The surface this binder covers is a patch of short helices and loops on a SmpA / OmlA family protein from Flavobacteriaceae, where charged side chains, many of them acidic, lie among serines, a threonine and several hydrophobic residues. The binder is a 126-residue nanobody. Both the structures and the effects on binding described here come from computer prediction, not from experiments.

Target sequence: MKFRILTLILIILTSCINETKFDSEVWNKKGVDWQVTDFREKMVADLIKSDTLIGLNKIELFELIGKPGREFDNKLEYLVREKYEWNVDPEYIKYLWVDLDKNGIVTNCYLEKTR

Starting binder: QVQLQESGGGLVQAGGSLRLSCAASERISNFFAIGWFRQGPGKEREFAAAIRWIGGRIYYADSVKGRFTISRDNDKNTVYLQMNSLKPDDTAVYYCAAIGRYKGGSGRDEDDYDYWGQGTQVTVSS

This is the structural model for those sequences.
């Protein structure tokens, strides 16, 4: 009982600190295994809510958050998190989608979770 | 190392105009945004206006929209706040602030700003 109560308190405390401010240097860290790290996942809500990307052209966008993993006509896809459970396919994959207008200007961004 | 210096404050009658300047020690393009905040007597500091160098977007607080205009002069590394139709409620210390190039933010949240000037007093008499 004592250890379960302490564990519950720790879980509650850690779940209250689940978002961080966007930081371009952390977002663009090289050599990071996004299958086990949550750096982008923690800051992507701030990135979206703050409208940081809205109005950027592609040069400015890539300077801030790097090149996308996949690029379509007017949409860019950024890997945010790939989370695995033991002995199965990924539990989920999260992508940041960035929409561009006909002039290559960011008009929208949103998070997509797949499984 | 980044220095922001406000100027142009002073005493003005209600209905008058004043232009504040914020001179930066670096190129304006080295910032994500430059903005103006103000703190009236006995009040908390509040957002007034911001201009994003990246993306070019401009934001105003509702209380100043239509009366204040933010602009920039890249050659002088200066951002201006043109204040028209001033009211006694506009009396405040006005602060210039900047967000670093590789940070982000709405431009409206003071917690996003890395660099701050010392402030300039604007007093609007009734």
């Amino acid at each position: 009982m004592k250890f379960r109560i302490l564990t519950l308190i720790l879980i509650i405390l850690t779940s209250c600190i689940n978002e961080t401010k966007f930081d371009s240097e952390v977002w663009n860290k090289k050599g990071v295994d996004w299958q086990v790290t949550d750096f982008r996942e923690k800051m992507v809500a701030d990135l979206i809510k703050s409208d940081t990307l809205i109005g950027l052209n592609k040069i400015e966008l890539f300077e801030l958050i790097g090149k996308p993993g996949r690029e379509f006509d007017n949409k860019l896809e950024y890997l945010v998190r790939e989370k695995y459970e033991w002995n199965v396919d990924p539990e989920y994959i999260k992508y940041l989608w960035v929409d561009l207008d006909k002039n290559g200007i960011v008009t929208n961004c949103y998070l997509e979770k797949t499984r | 190392q980044v220095q922001l210096q406000e100027s142009g404050g002073g005493l003005v009658q209600a209905g008058g105009s004043l232009r504040l300047s914020c001179a930066a020690s670096e190129r304006i393009s080295n910032f994500f945004a430059i903005g103006w905040f103000r703190q009236g007597p006995g009040k908390e500091r509040e957002f007034a206006a911001a201009i994003r160098w990246i993306g070019g977007r401009i934001y105003y607080a509702d209380s100043v929209k239509g009366r204040f205009t933010i602009s920039r002069d890249n050659d002088k590394n200066t951002v201006y706040l043109q204040m028209n139709s001033l009211k006694p409620d506009d009396t405040a210390v006005y602060y210039c602030a900047a967000i670093g190039r590789y940070k982000g933010g709405s431009g409206r949240d003071e917690d996003d700003y890395d660099y701050w000037g010392q402030g300039t007093q604007v007093t609007v008499s009734s």

Numbering runs sequentially along each chain, with no antibody scheme. At the start, the binder's CDR1 and CDR2 loops meet the target around T52 and E60, while CDR3 reaches the target's K21, D23, S24, S50, T52 and E63. Each mutant is built on the running best.

Together, R101D, G105Y and D112Y in CDR3 probably leave the binder holding the target far less tightly. Originally, R101 forms a salt bridge with the target's E63, the G105 backbone hydrogen-bonds to the target's T52, and D112 pairs with the target's K21. The mutant has no reliable pose. An aspartate facing a glutamate could repel, and a ring replacing glycine could clash, but no substitution can be blamed individually.

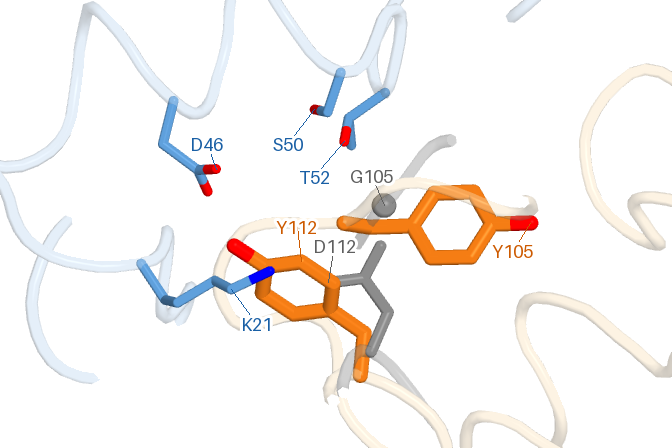
G105Y and D112Y laid onto the earlier pose near the target's K21, D46, S50 and T52, with old side chains gray, new ones orange and target residues blue. The close-ups each come from a single predicted structure, whose polar contacts are dashed; the text follows the consensus of the predictions, so the two can differ.

The binder bearing F32Y in CDR1 is predicted to stick worse than the running best. Phenylalanine packs against the target's T52; tyrosine keeps that packing and adds a hydrogen bond to its backbone. The extra bond may not repay the cost of taking a hydroxyl out of water.

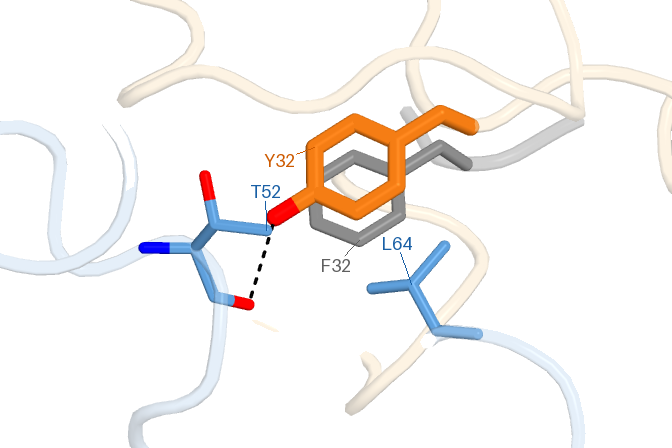
F32Y beside the target's T52 and L64.

For G105S, the prediction is a step back from the running best. Glycine's backbone bonds to the target's T52, whereas the serine mutant cannot be placed with confidence. Glycine fits tight spaces and unusual backbone angles, so even a small side chain may disturb this approach.

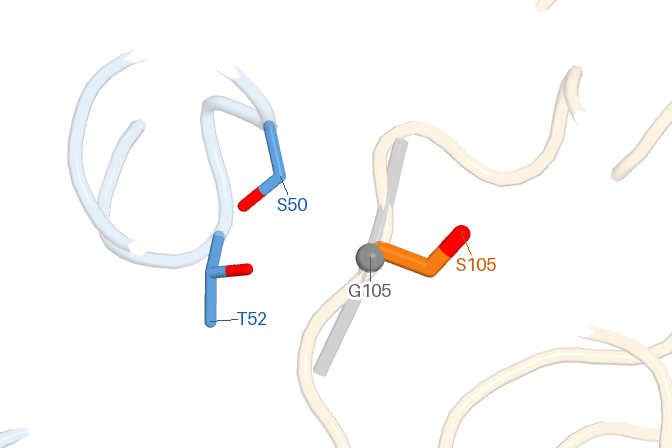
G105S near the target's S50 and T52.

I'd call R52D in CDR2 a heavy loser for predicted binding. The binder's arginine hydrogen-bonds to the backbone of the target's D51, T52 and I54, and with aspartate no trustworthy pose emerges. Arginine's long, donor-rich side chain suits backbone carbonyls; a short carboxylate cannot donate to them and may repel the target's D51.

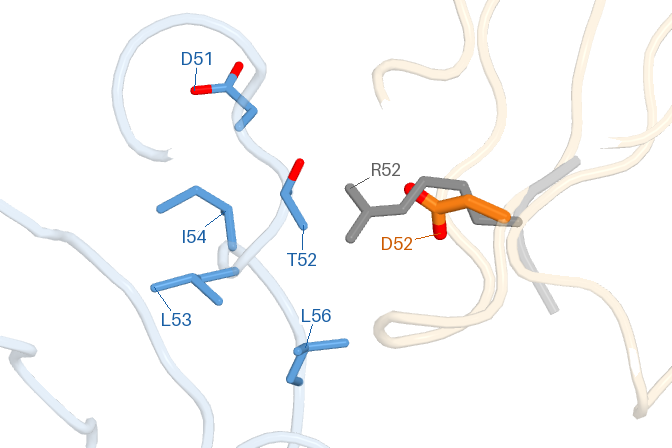
R52D laid onto the earlier pose, beside the target's loop from D51 to L56.

In the computational screen, I54M in CDR2 is predicted to strengthen binding. The binder's isoleucine packs on the target's L56 and E60, while methionine packs on E60 and L64. A longer, unbranched side chain plausibly settles better along that helix, even though the binder's S106 loses its backbone bond to the target's S50. This mutant becomes the running best.

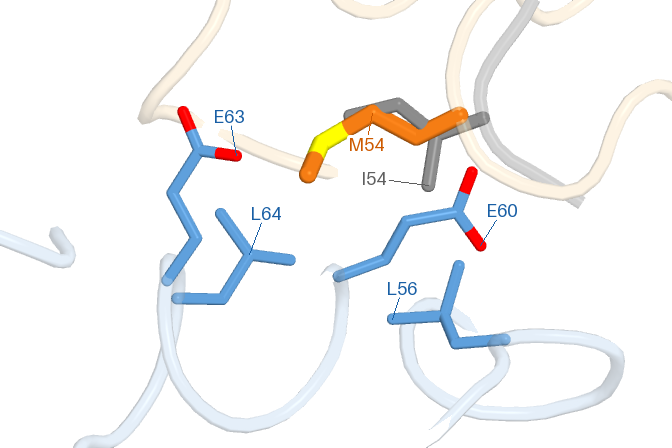
I54M among the target's L56, E60, E63 and L64.

The expected consequence of Y102L in CDR3 is stronger binding. Tyrosine bonds backbone to backbone with the target's S24, packs on S24 and E63, and hydrogen-bonds to E63. Leucine keeps all but the bond to E63, and the binder's R101 now packs on that glutamate. The smaller side chain may give R101 room. L102 is carried forward.

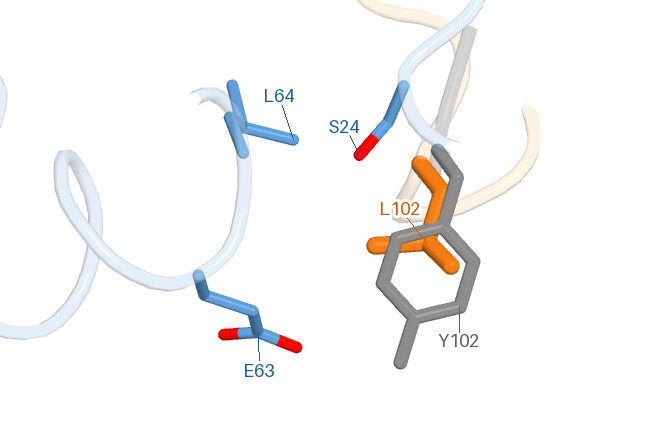
Y102L with the target's S24, E63 and L64.

On this background, F32Y probably leaves the binder gripping less tightly. Tyrosine again adds a bond to the backbone of the target's T52, and the binder's M54 gains packing on the target's E63. However, the binder's R52 loses its own bond to T52, so the tyrosine may be competing with it.

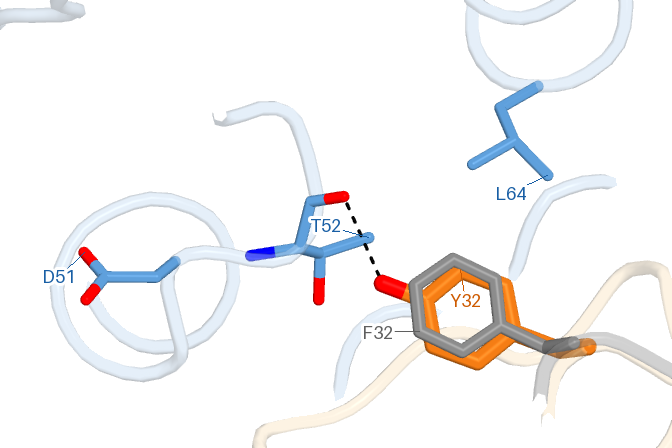
F32Y near the target's D51, T52 and L64.

The binder bearing G104N, G105S and D111L in CDR3 is predicted to stick far worse than the running best. Beforehand, G104 only grazes the target's T52, G105 bonds to it, and D111 lightly brushes the target's K21. Afterwards the pose is too uncertain to read. G105S is already unfavorable alone, but the shares of the other substitutions are unknown.

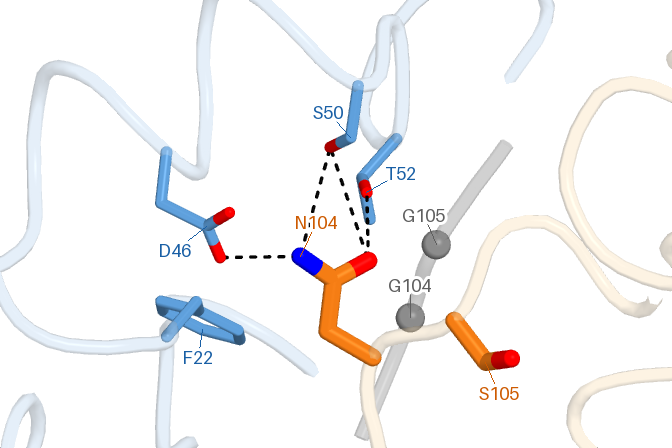
G104N and G105S near the target's F22, D46, S50 and T52.

For M54I, the computed result is a regression from the running best. The restored isoleucine trades the target's L64 for L56 while staying on E60, and the binder's K103 loses its salt bridge with the target's D23. The reversal supports the idea that reaching L64 is useful.

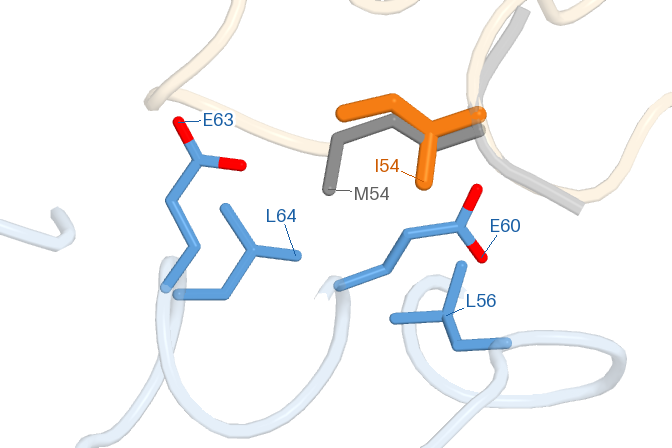
M54I among the target's L56, E60, E63 and L64.

I'd call F32R a big loser for modelled binding. Arginine packs on the target's T52 as phenylalanine does and adds a bond to its backbone, but the binder's L102 loses its backbone bond to the target's S24. A flexible, charged side chain may be a poor replacement for a ring near the target's leucines.

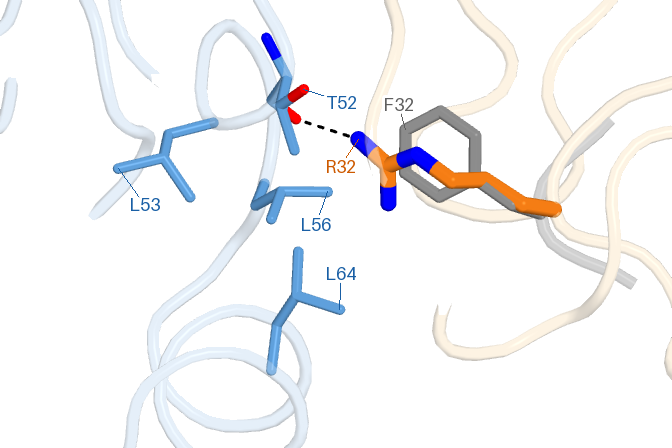
F32R with the target's T52, L53, L56 and L64.

In the screen, F32Y, D111N and D112Y together are predicted to strengthen binding. Y32 makes its familiar bond to the target's T52, again as the binder's R52 loses one. Where D111 hardly meets the target's K21, N111 hydrogen-bonds to it through backbone. Y112 gives up the salt bridge with K21, instead packing on the target's K21, D46 and S50 and hydrogen-bonding to D46. Since F32Y alone is unfavorable, the gain plausibly comes from CDR3, perhaps through broader contact and less negative charge near D46, but neither substitution there is tested alone. All three are carried forward.

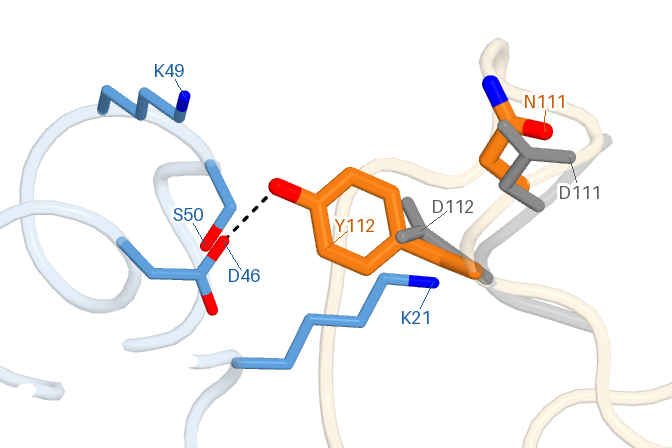
D112Y and D111N beside the target's K21, D46, K49 and S50.

The expected consequence of G105E is greatly weakened binding. Glycine's backbone bond to the target's T52 gives way to a complex with no dependable pose. As with serine, lack of room or of backbone freedom is a likely cause, and glutamate adds both bulk and charge.

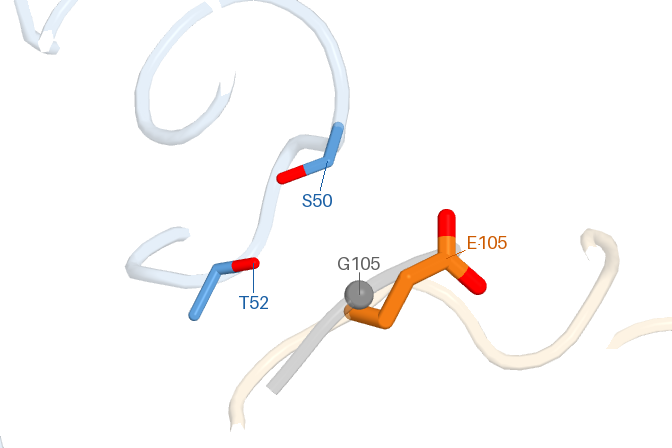
G105E near the target's S50 and T52.

L102Y probably leaves the binder holding the target less tightly. Both residues pack on the target's S24 and bond to its backbone, and tyrosine adds packing and a hydrogen bond with the target's E63. The contacts alone do not explain the loss, but leucine is now preferred in both directions.

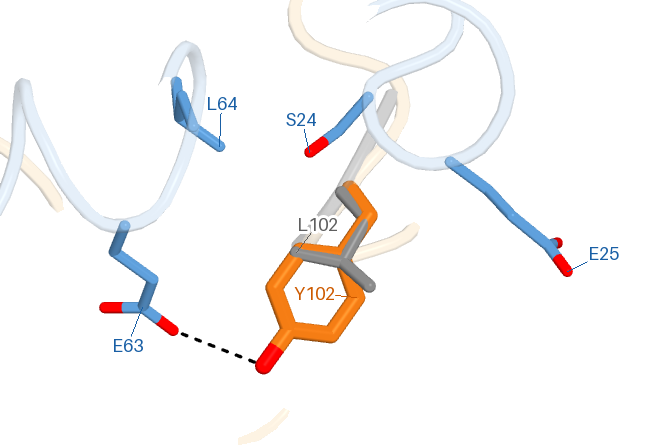
L102Y with the target's S24, E25, E63 and L64.

The binder bearing Y32K is predicted to stick far worse than the running best. Lysine still packs on the target's T52 but lacks tyrosine's hydrogen bond. The binder's R52 and S106 regain bonds to the target's T52 and S50, yet its M54, R57 and L102 lose packing on the target's L64, I54 and S24, respectively. Together with the arginine result, this suggests that a ring here helps seat the neighboring loops.

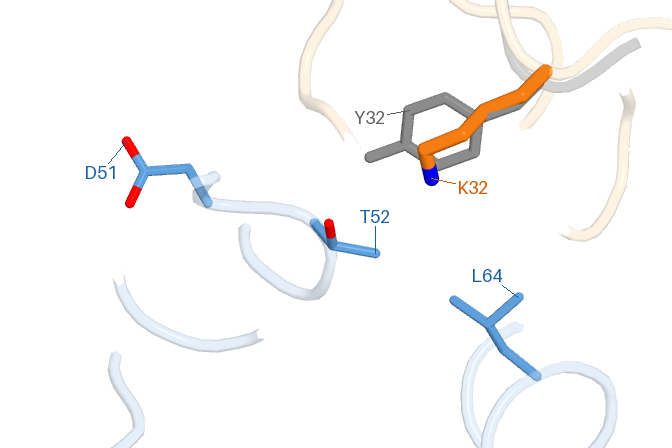
Y32K near the target's D51, T52 and L64.

For W53M in CDR2, the prediction is an improvement on the running best. Tryptophan and methionine both merely skim the target's E60, while the binder's R52 regains its bond to the backbone of the target's T52 and loses that to D51. Direct contacts do not explain the gain; the smaller residue may let the loop settle differently. M53 is kept.

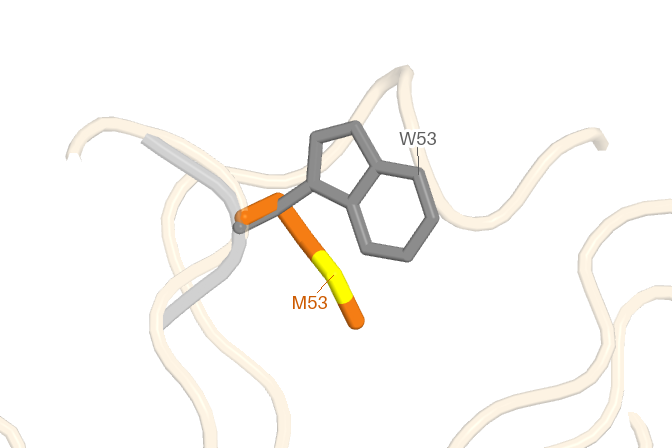
W53M, with no target residue close enough to be drawn.

That mutant is the best overall. It carries F32Y, W53M, I54M, Y102L, D111N and D112Y, has a confidently modelled interface, and is predicted to bind far better than the starting design.

Final binder: QVQLQESGGGLVQAGGSLRLSCAASERISNFYAIGWFRQGPGKEREFAAAIRMMGGRIYYADSVKGRFTISRDNDKNTVYLQMNSLKPDDTAVYYCAAIGRLKGGSGRDENYYDYWGQGTQVTVSS

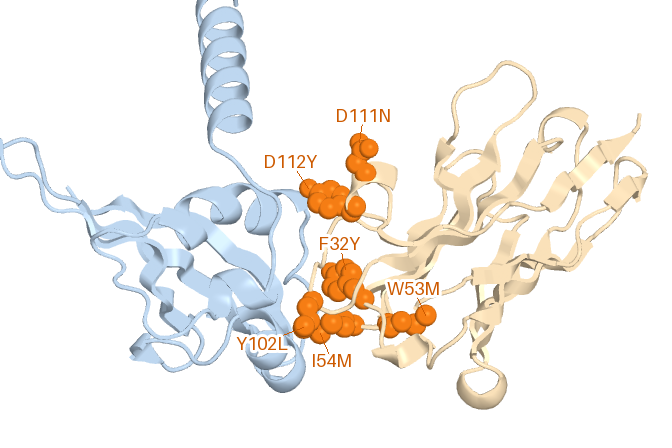
The whole final complex, with the target pale blue, the binder pale orange and side chains that differ from the start as orange spheres.

The predictions favor a binder that closely engages the target's T52 loop, using arginine at binder position 52 for backbone hydrogen bonds, glycine at 105 and an aromatic ring at 32. Phenylalanine beats tyrosine there when they are compared alone. They favor methionine at 54 against the target's E60 and L64, leucine at 102 against its S24, and methionine over tryptophan at 53. Asparagine at 111 and tyrosine at 112, by the target's K21 and D46, are supported only as part of a combination. The binder's R101 and K103 keep salt bridges with the target's E63 and D23, though neither is tested alone. The predictions argue against aspartate at 52, a side chain at 105, positive charge at 32, and assuming that an extra hydrogen bond must help.